Q: An asparagine sits among leucines and a methionine on one helical face of the target, an ANTAR domain-containing protein from Acetobacter. What do we know about how a 90-residue minibinder meets it?

Target: MRNIAEEARLTARNAGLMLALQLAVGMLSRRDQAELARILSARAKADRHKVDVHDALEIVSDLLTPTSLKQG

Starting binder: SEEEEEEEIEEDIEILSIIIKILEKGKRILEVLIEELERELKEEEGEDRERKRRRLRIVRRNYSYFEALLEALRRIRKRRKEELEEEEEE

Predicted starting complex, target first:
């Protein structure tokens, strides 16, 4: 049986993986980032009645959208 | 130039491969977390079970993120490899 400290450690590891993912996606070329965003957006629309998957794909698509010059 | 274009595509493939490896390792970590939470859920009762059920849902959601990303990135990498082959045949 795992204790509360183990659970917190696993949660922190999961958060670290999401951060690593964000940084890694930033290493992609602009062309690849745009193509990735298109693929994920299309998948999110196709899977919209699977709420958990749809939310996940939207979050990743938002992470891939350039924020430096683009408006809302 | 054709040589610069081929070098650019090769670099893209290399970066894509690194990212795919990171996601594959992350996916394995999430698989272990899911297995541990599922095992613990069988032994828990009451409010502790409900809390672990919510946590399991979050981890499964993140796993779905990694799967969606891997599928998309592998598809892009395959396309870049096909582009490189077309350049070499010319």
């Amino acid at each position: 049986m795992r204790n509360i400290a183990e659970e917190a450690r696993l949660t922190a590891r999961n958060a670290g993986l999401m951060l690593a993912l964000q940084l890694a996606v930033g290493m992609l070329s602009r062309r690849d980032q745009a193509e990735l965003a298109r693929i994920l957006s299309a998948r999110a629309k196709a899977d919209r009645h699977k709420v958990d998957v749809h939310d996940a794909l939207e979050i990743v698509s938002d992470l891939l959208t350039p924020t430096s010059l683009k408006q809302g | 130039s054709e040589e610069e274009e081929e070098e650019e595509i090769e670099e893209d493939i290399e970066i894509l491969s690194i990212i795919i490896k990171i996601l594959e390792k992350g996916k394995r970590i999430l698989e272990v977390l899911i297995e541990e939470l599922e095992r613990e859920l069988k032994e828990e009762e009451g409010e502790d079970r409900e809390r672990k059920r919510r946590r399991l849902r979050i981890v499964r959601r993140n796993y779905s993120y990694f799967e969606a990303l891997l599928e998309a990135l592998r598809r892009i990498r395959k396309r870049r490899k096909e582009e490189l082959e077309e350049e070499e045949e010319e």

A: Every structure and binding outcome here is computed, not measured. Two binder helices lie across the site, which includes that asparagine, target N14. Each design makes replacements in the parent sequence, the best binder so far, and is compared with it.

Q: What does D12Y+E36L+L73Y do?

A: D12 hydrogen-bonds to target S29, E36 lies near the like-charged target E6, and L73 packs on target L36. The design comes out far behind in the prediction. No reliable pose emerges, so crowding by the tyrosines is only a guess.

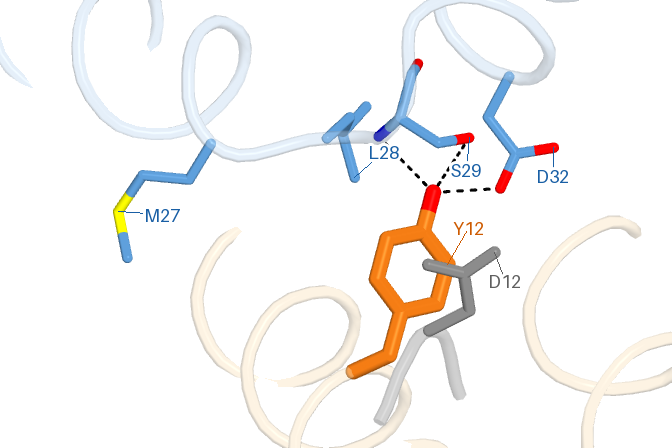
D12Y near target L28, S29 and D32, with the old side chain gray, the new one orange and target residues blue. These views use one predicted model apiece and draw its polar contacts as dashes; the discussion ignores those that don't recur across predictions.

Q: And D12E+L33E?

A: D12 bonds to target S29, and L33 rests on target L10. The predicted effect is neutral. E12 keeps its bond and adds a salt bridge to target R31, while E33 pairs with target R13. Lost contacts, including binder R55's bridge to target E7, may offset these gains.

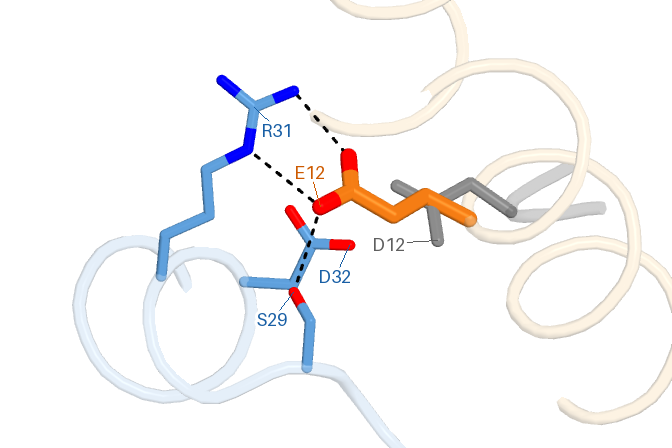
D12E beside target S29, R31 and D32.

Q: How about L33V+A68R+L69F?

A: L33 touches target L10, A68 meets target R43 and L57, and L69 sits against target L21, L36 and V60. This is predicted to diminish binding greatly. The model finds no dependable arrangement. A long, positive side chain beside target R43 is one plausible cause.

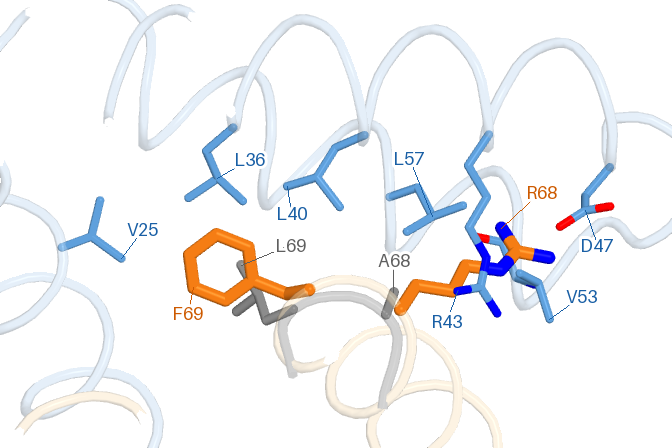
L69F and A68R laid onto the earlier pose, near target L36, L40, R43 and L57.

Q: What follows from L30K+E40Q+E67I?

A: L30 packs on target L17, while E40 and E67 only graze the target. Predicted binding is about the same. K30 hydrogen-bonds to target N14, perhaps repaying the lost packing, and the other two remain peripheral.

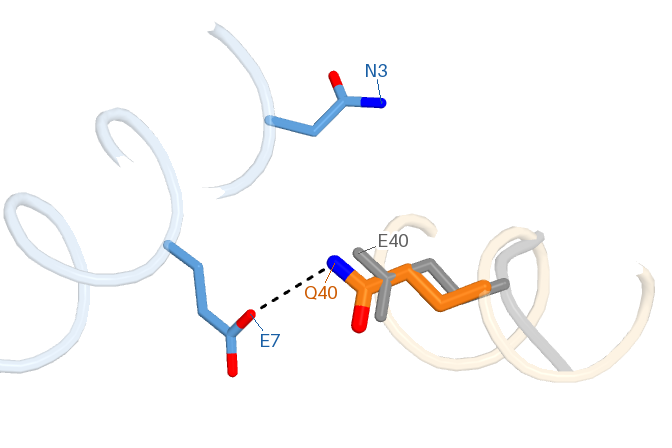
E40Q near target N3 and E7, with the old binder laid onto the new pose.

Q: What about Y65R+E71Q?

A: Y65 covers target M18, A56, I59 and V60, and E71 forms a salt bridge with target R43. The design comes out level in the prediction. R65 pairs with target D55 and Q71 hydrogen-bonds to target R43, so polar contacts apparently can compensate here.

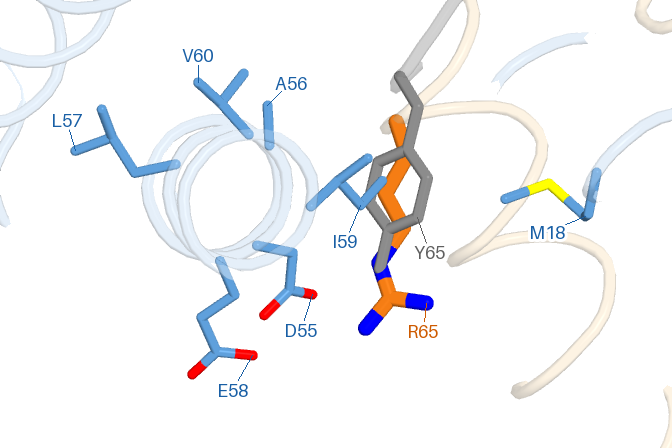
Y65R among target M18, D55, I59 and V60.

Q: And L30T+E71I?

A: L30 leans on target L17, and E71 pairs with target R43. The model sees little difference. T30 hydrogen-bonds to target N14, while I71 gives up the salt bridge, which seems dispensable.

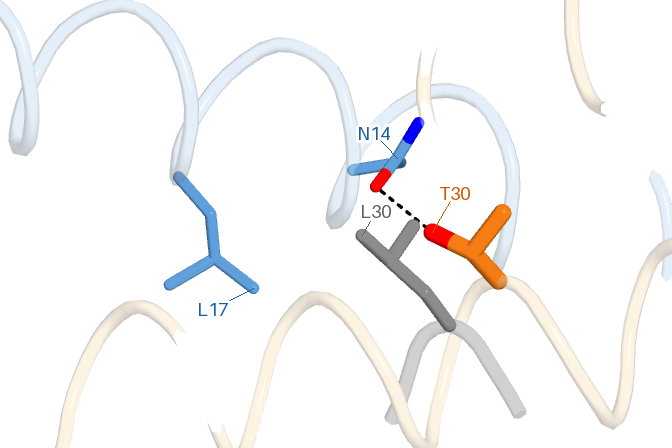
L30T beside target N14 and L17.

Q: What happens with I15K+E43K?

A: I15 lies against target M27 and L28, and binder E43 has no lasting partner. Predicted binding hardly moves. K15 only brushes target M27 and K43 stays unengaged, suggesting that the packing at 15 adds little.

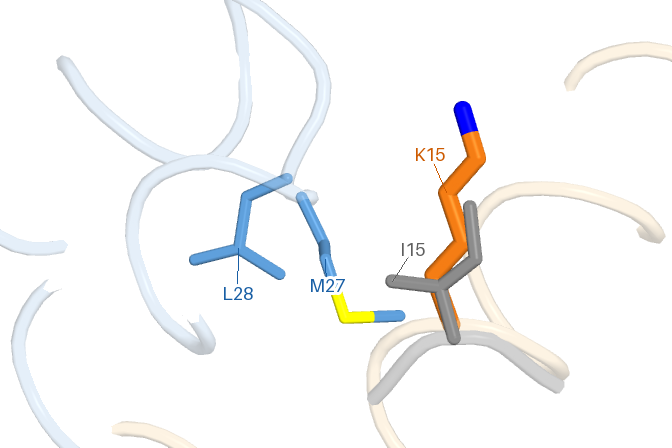
I15K near target M27 and L28.

Q: How does L23F+L69M+E71W fare?

A: L23 and L69 share target L21, L69 also meets target L36 and V60, and E71 pairs with target R43. The result is computed to be neutral. F23 adds target A24, M69 trades target V60 for L40, and W71 rests on target I39. These nonpolar surfaces seem to accept several shapes.

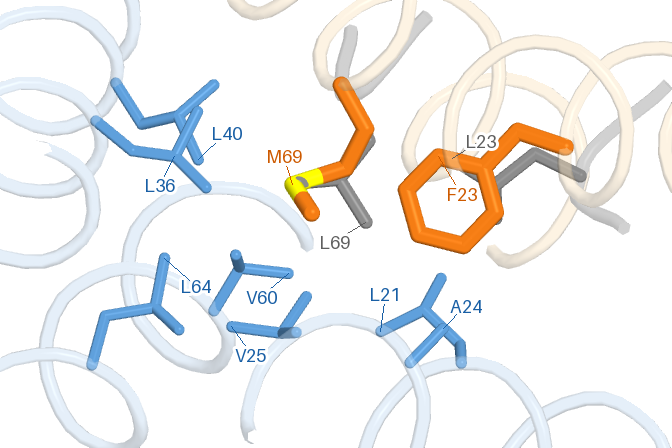
L69M and L23F among target L21, A24, L36 and L40.

Q: And I15V+S64A?

A: I15 packs on target M27 and L28, and S64 skims target V53. The design is about as likely to bind, by the model. V15 keeps both partners and A64 stays marginal, so the interface changes little.

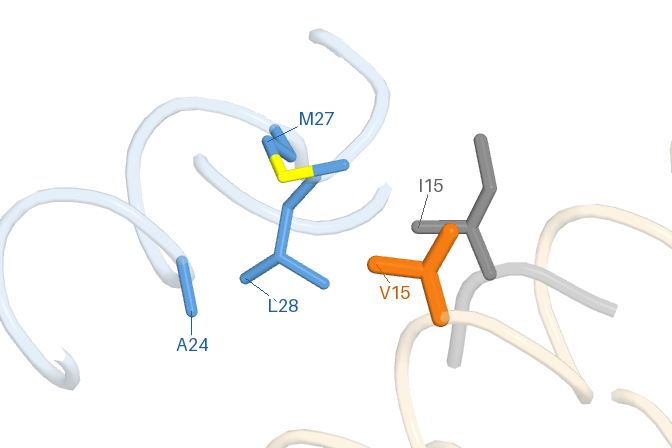
I15V beside target A24, M27 and L28.

Q: What of E43W+R61M?

A: Binder E43 makes no stable contact, and R61 touches target A56. The prediction is essentially unchanged. W43 finds no partner and M61 shifts to target D52, probably too peripheral to matter.

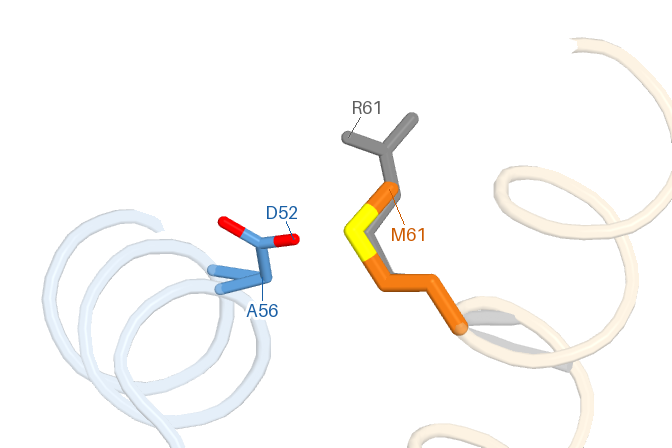
R61M near target D52 and A56.

Q: What does R55L+I58M+R79K do?

A: R55 forms a salt bridge with target E7 and a hydrogen bond with target T11. I58 has no regular partner, and R79 pairs with target E35. The predicted effect is positive, making this the parent sequence. L55 packs on target L10 and T11, M58 grazes target T11 and N14, and K79 keeps the bridge. Binder N62 also gains a bond to the backbone of target N14. A closer fit along this helix may explain the gain, though no single replacement can take the credit.

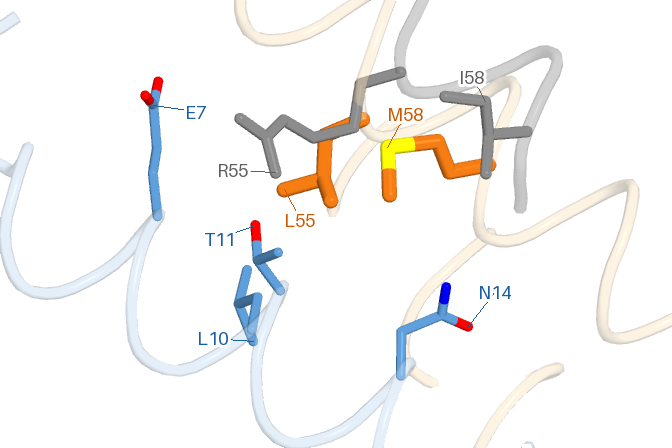
R55L and I58M beside target E7, L10, T11 and N14.

Q: And L33E+K79H?

A: L33 now packs on target R13, and K79 pairs with target E35 but lies near the positive target R38. The design comes out ahead in the prediction and becomes the parent sequence. E33 touches target L10, bridges to target R13 and hydrogen-bonds to target N14. H79 bonds to target E35, probably with less repulsion. L33E was part of a neutral design earlier, so the benefit may depend on its new surroundings or on H79.

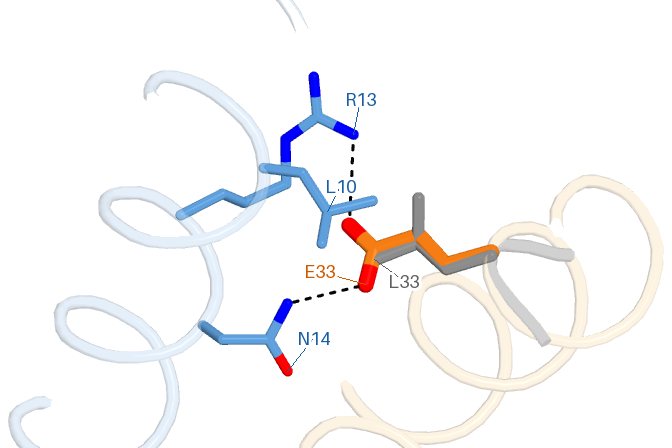
L33E among target L10, R13 and N14.

Q: How about E36Y+L69Y?

A: E36 now pairs with target R2, and L69 contacts target L21, V25 and L36. This is predicted to boost binding, and it becomes the parent sequence. Y36 hydrogen-bonds to target E6, while Y69 keeps the leucine's partners and adds target L40 and V60. The ring plausibly fills this hydrophobic pocket better, though Y36 may share the credit. It also suggests that bulk at 69 did not by itself sink the L69F design.

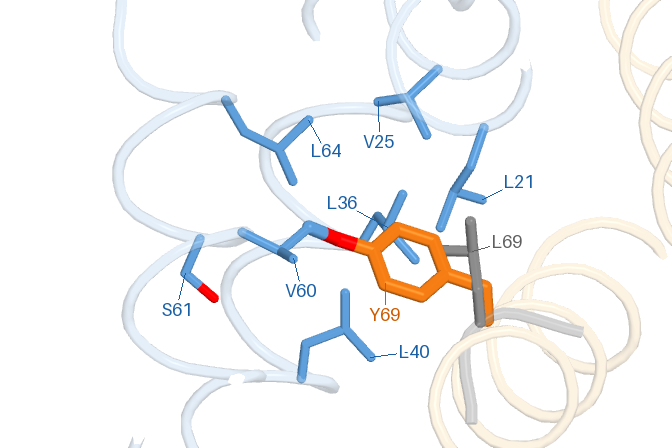
L69Y among target L21, V25, L36, L40 and V60.

Q: What happens with I19A+L23A+F66L?

A: I19 packs on target A24 and L28, L23 on target L21, and F66 on target L17 and L21. The combination is computed to be unfavorable. Both alanines lose nearly all contact, and L66 moves to target M18. The smaller side chains probably leave the target's leucines poorly covered.

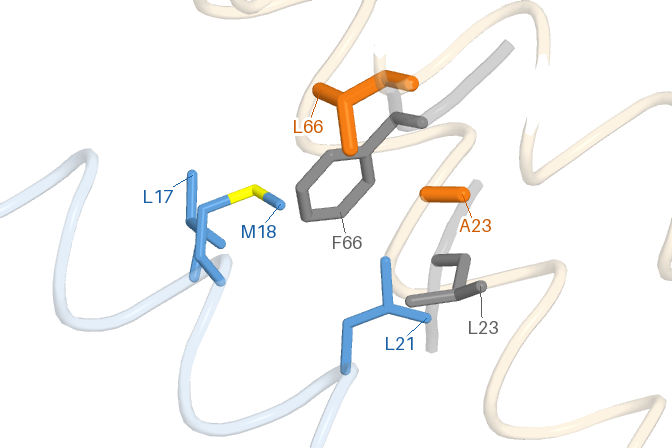
F66L and L23A near target L17, M18 and L21.

Q: And R51L+E67M?

A: R51 forms a salt bridge with target E7, and E67 is barely within reach of target R43. The design ties in the prediction. L51 packs on target N3 and E7, and M67 stays marginal. A new bridge from binder K52 to target E6 may make up for the lost one.

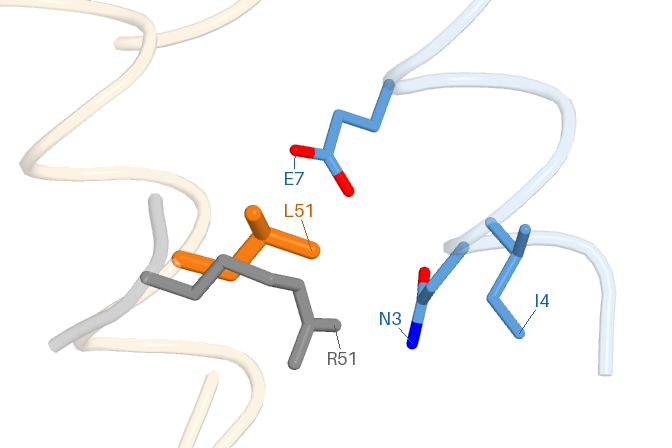
R51L beside target N3, I4 and E7.

Q: What about E33H+R61F?

A: E33 engages target L10, R13 and N14, while R61 just brushes target D52. The design is less likely to bind, by the model. H33 keeps all three neighbors but loses the salt bridge to target R13, and F61 finds no partner. The missing charge pair is a likely cause, though it is not tested alone.

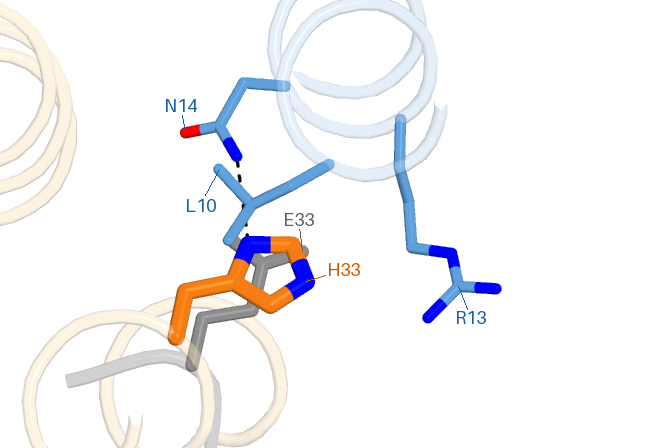
E33H among target L10, R13 and N14.

Q: How does L16K+F66I fare?

A: L16 rests on target L28, and F66 spans target L17 and L21. The predicted effect is negative. K16 turns to pair with target D32, and I66 moves to target M18. As with F66L, the target's leucines lose the ring, a loss the new salt bridge apparently cannot repay.

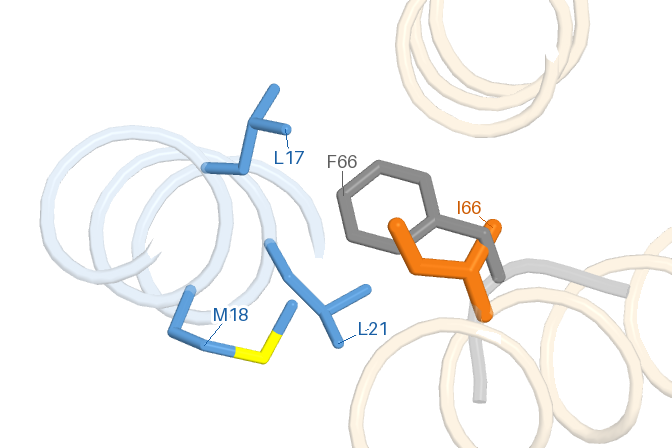
F66I near target L17, M18 and L21.

Q: And L23E+N62S+Y69E?

A: L23 touches target L21, N62 bonds to target N14 and packs on target M18, and Y69 fills the pocket between target L21 and V60. The design comes out behind in the prediction. S62 keeps both contacts, but E69 reaches only target L21 and L36, and E23 also lies on target L21. Burying two negative charges against nonpolar side chains is probably costly.

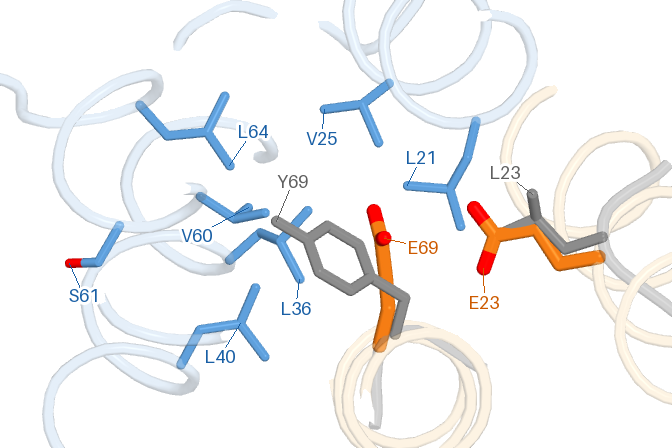
Y69E and L23E among target L21, V25, L36, L40 and V60.

Q: Which design is best overall?

A: The one carrying L33E+E36Y+R55L+I58M+L69Y+R79H comes out far ahead of the start in the prediction, with a confidently modelled interface.

Final binder: SEEEEEEEIEEDIEILSIIIKILEKGKRILEVEIEYLERELKEEEGEDRERKRRLLRMVRRNYSYFEAYLEALRRIRKHRKEELEEEEEE

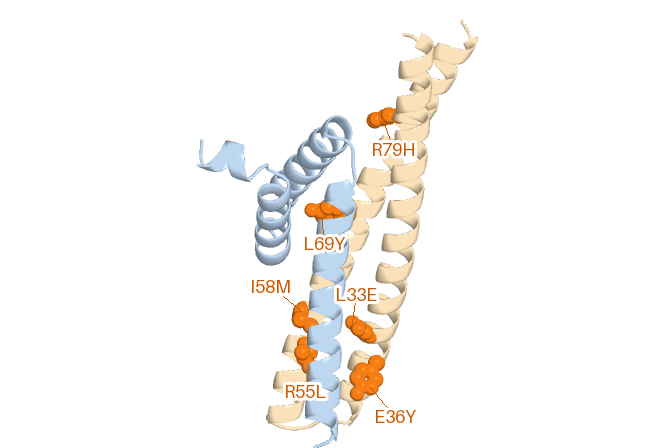
The final complex, with the target pale blue, the binder pale orange and side chains that differ from the start as orange spheres.

Q: What does this target want from a binder?

A: The predictions favor a well-filled hydrophobic center: tyrosine at binder 69 against target L21, V25, L36, L40 and V60, phenylalanine at 66 over target L17 and L21, and sizable nonpolar side chains at 16, 19 and 23. Around it, they favor glutamate at 33 for target R13 and N14, tyrosine at 36 for target E6, leucine and methionine at 55 and 58 along that same helix, and histidine at 79 for target E35. Binder positions 15, 30, 65 and 71 look tolerant.

Since replacements come in groups, each preference is an inference. The predictions argue against shrinking the central side chains or putting charges on the target's leucines, and more tentatively against arginine at 68 or tyrosines at 12 and 73.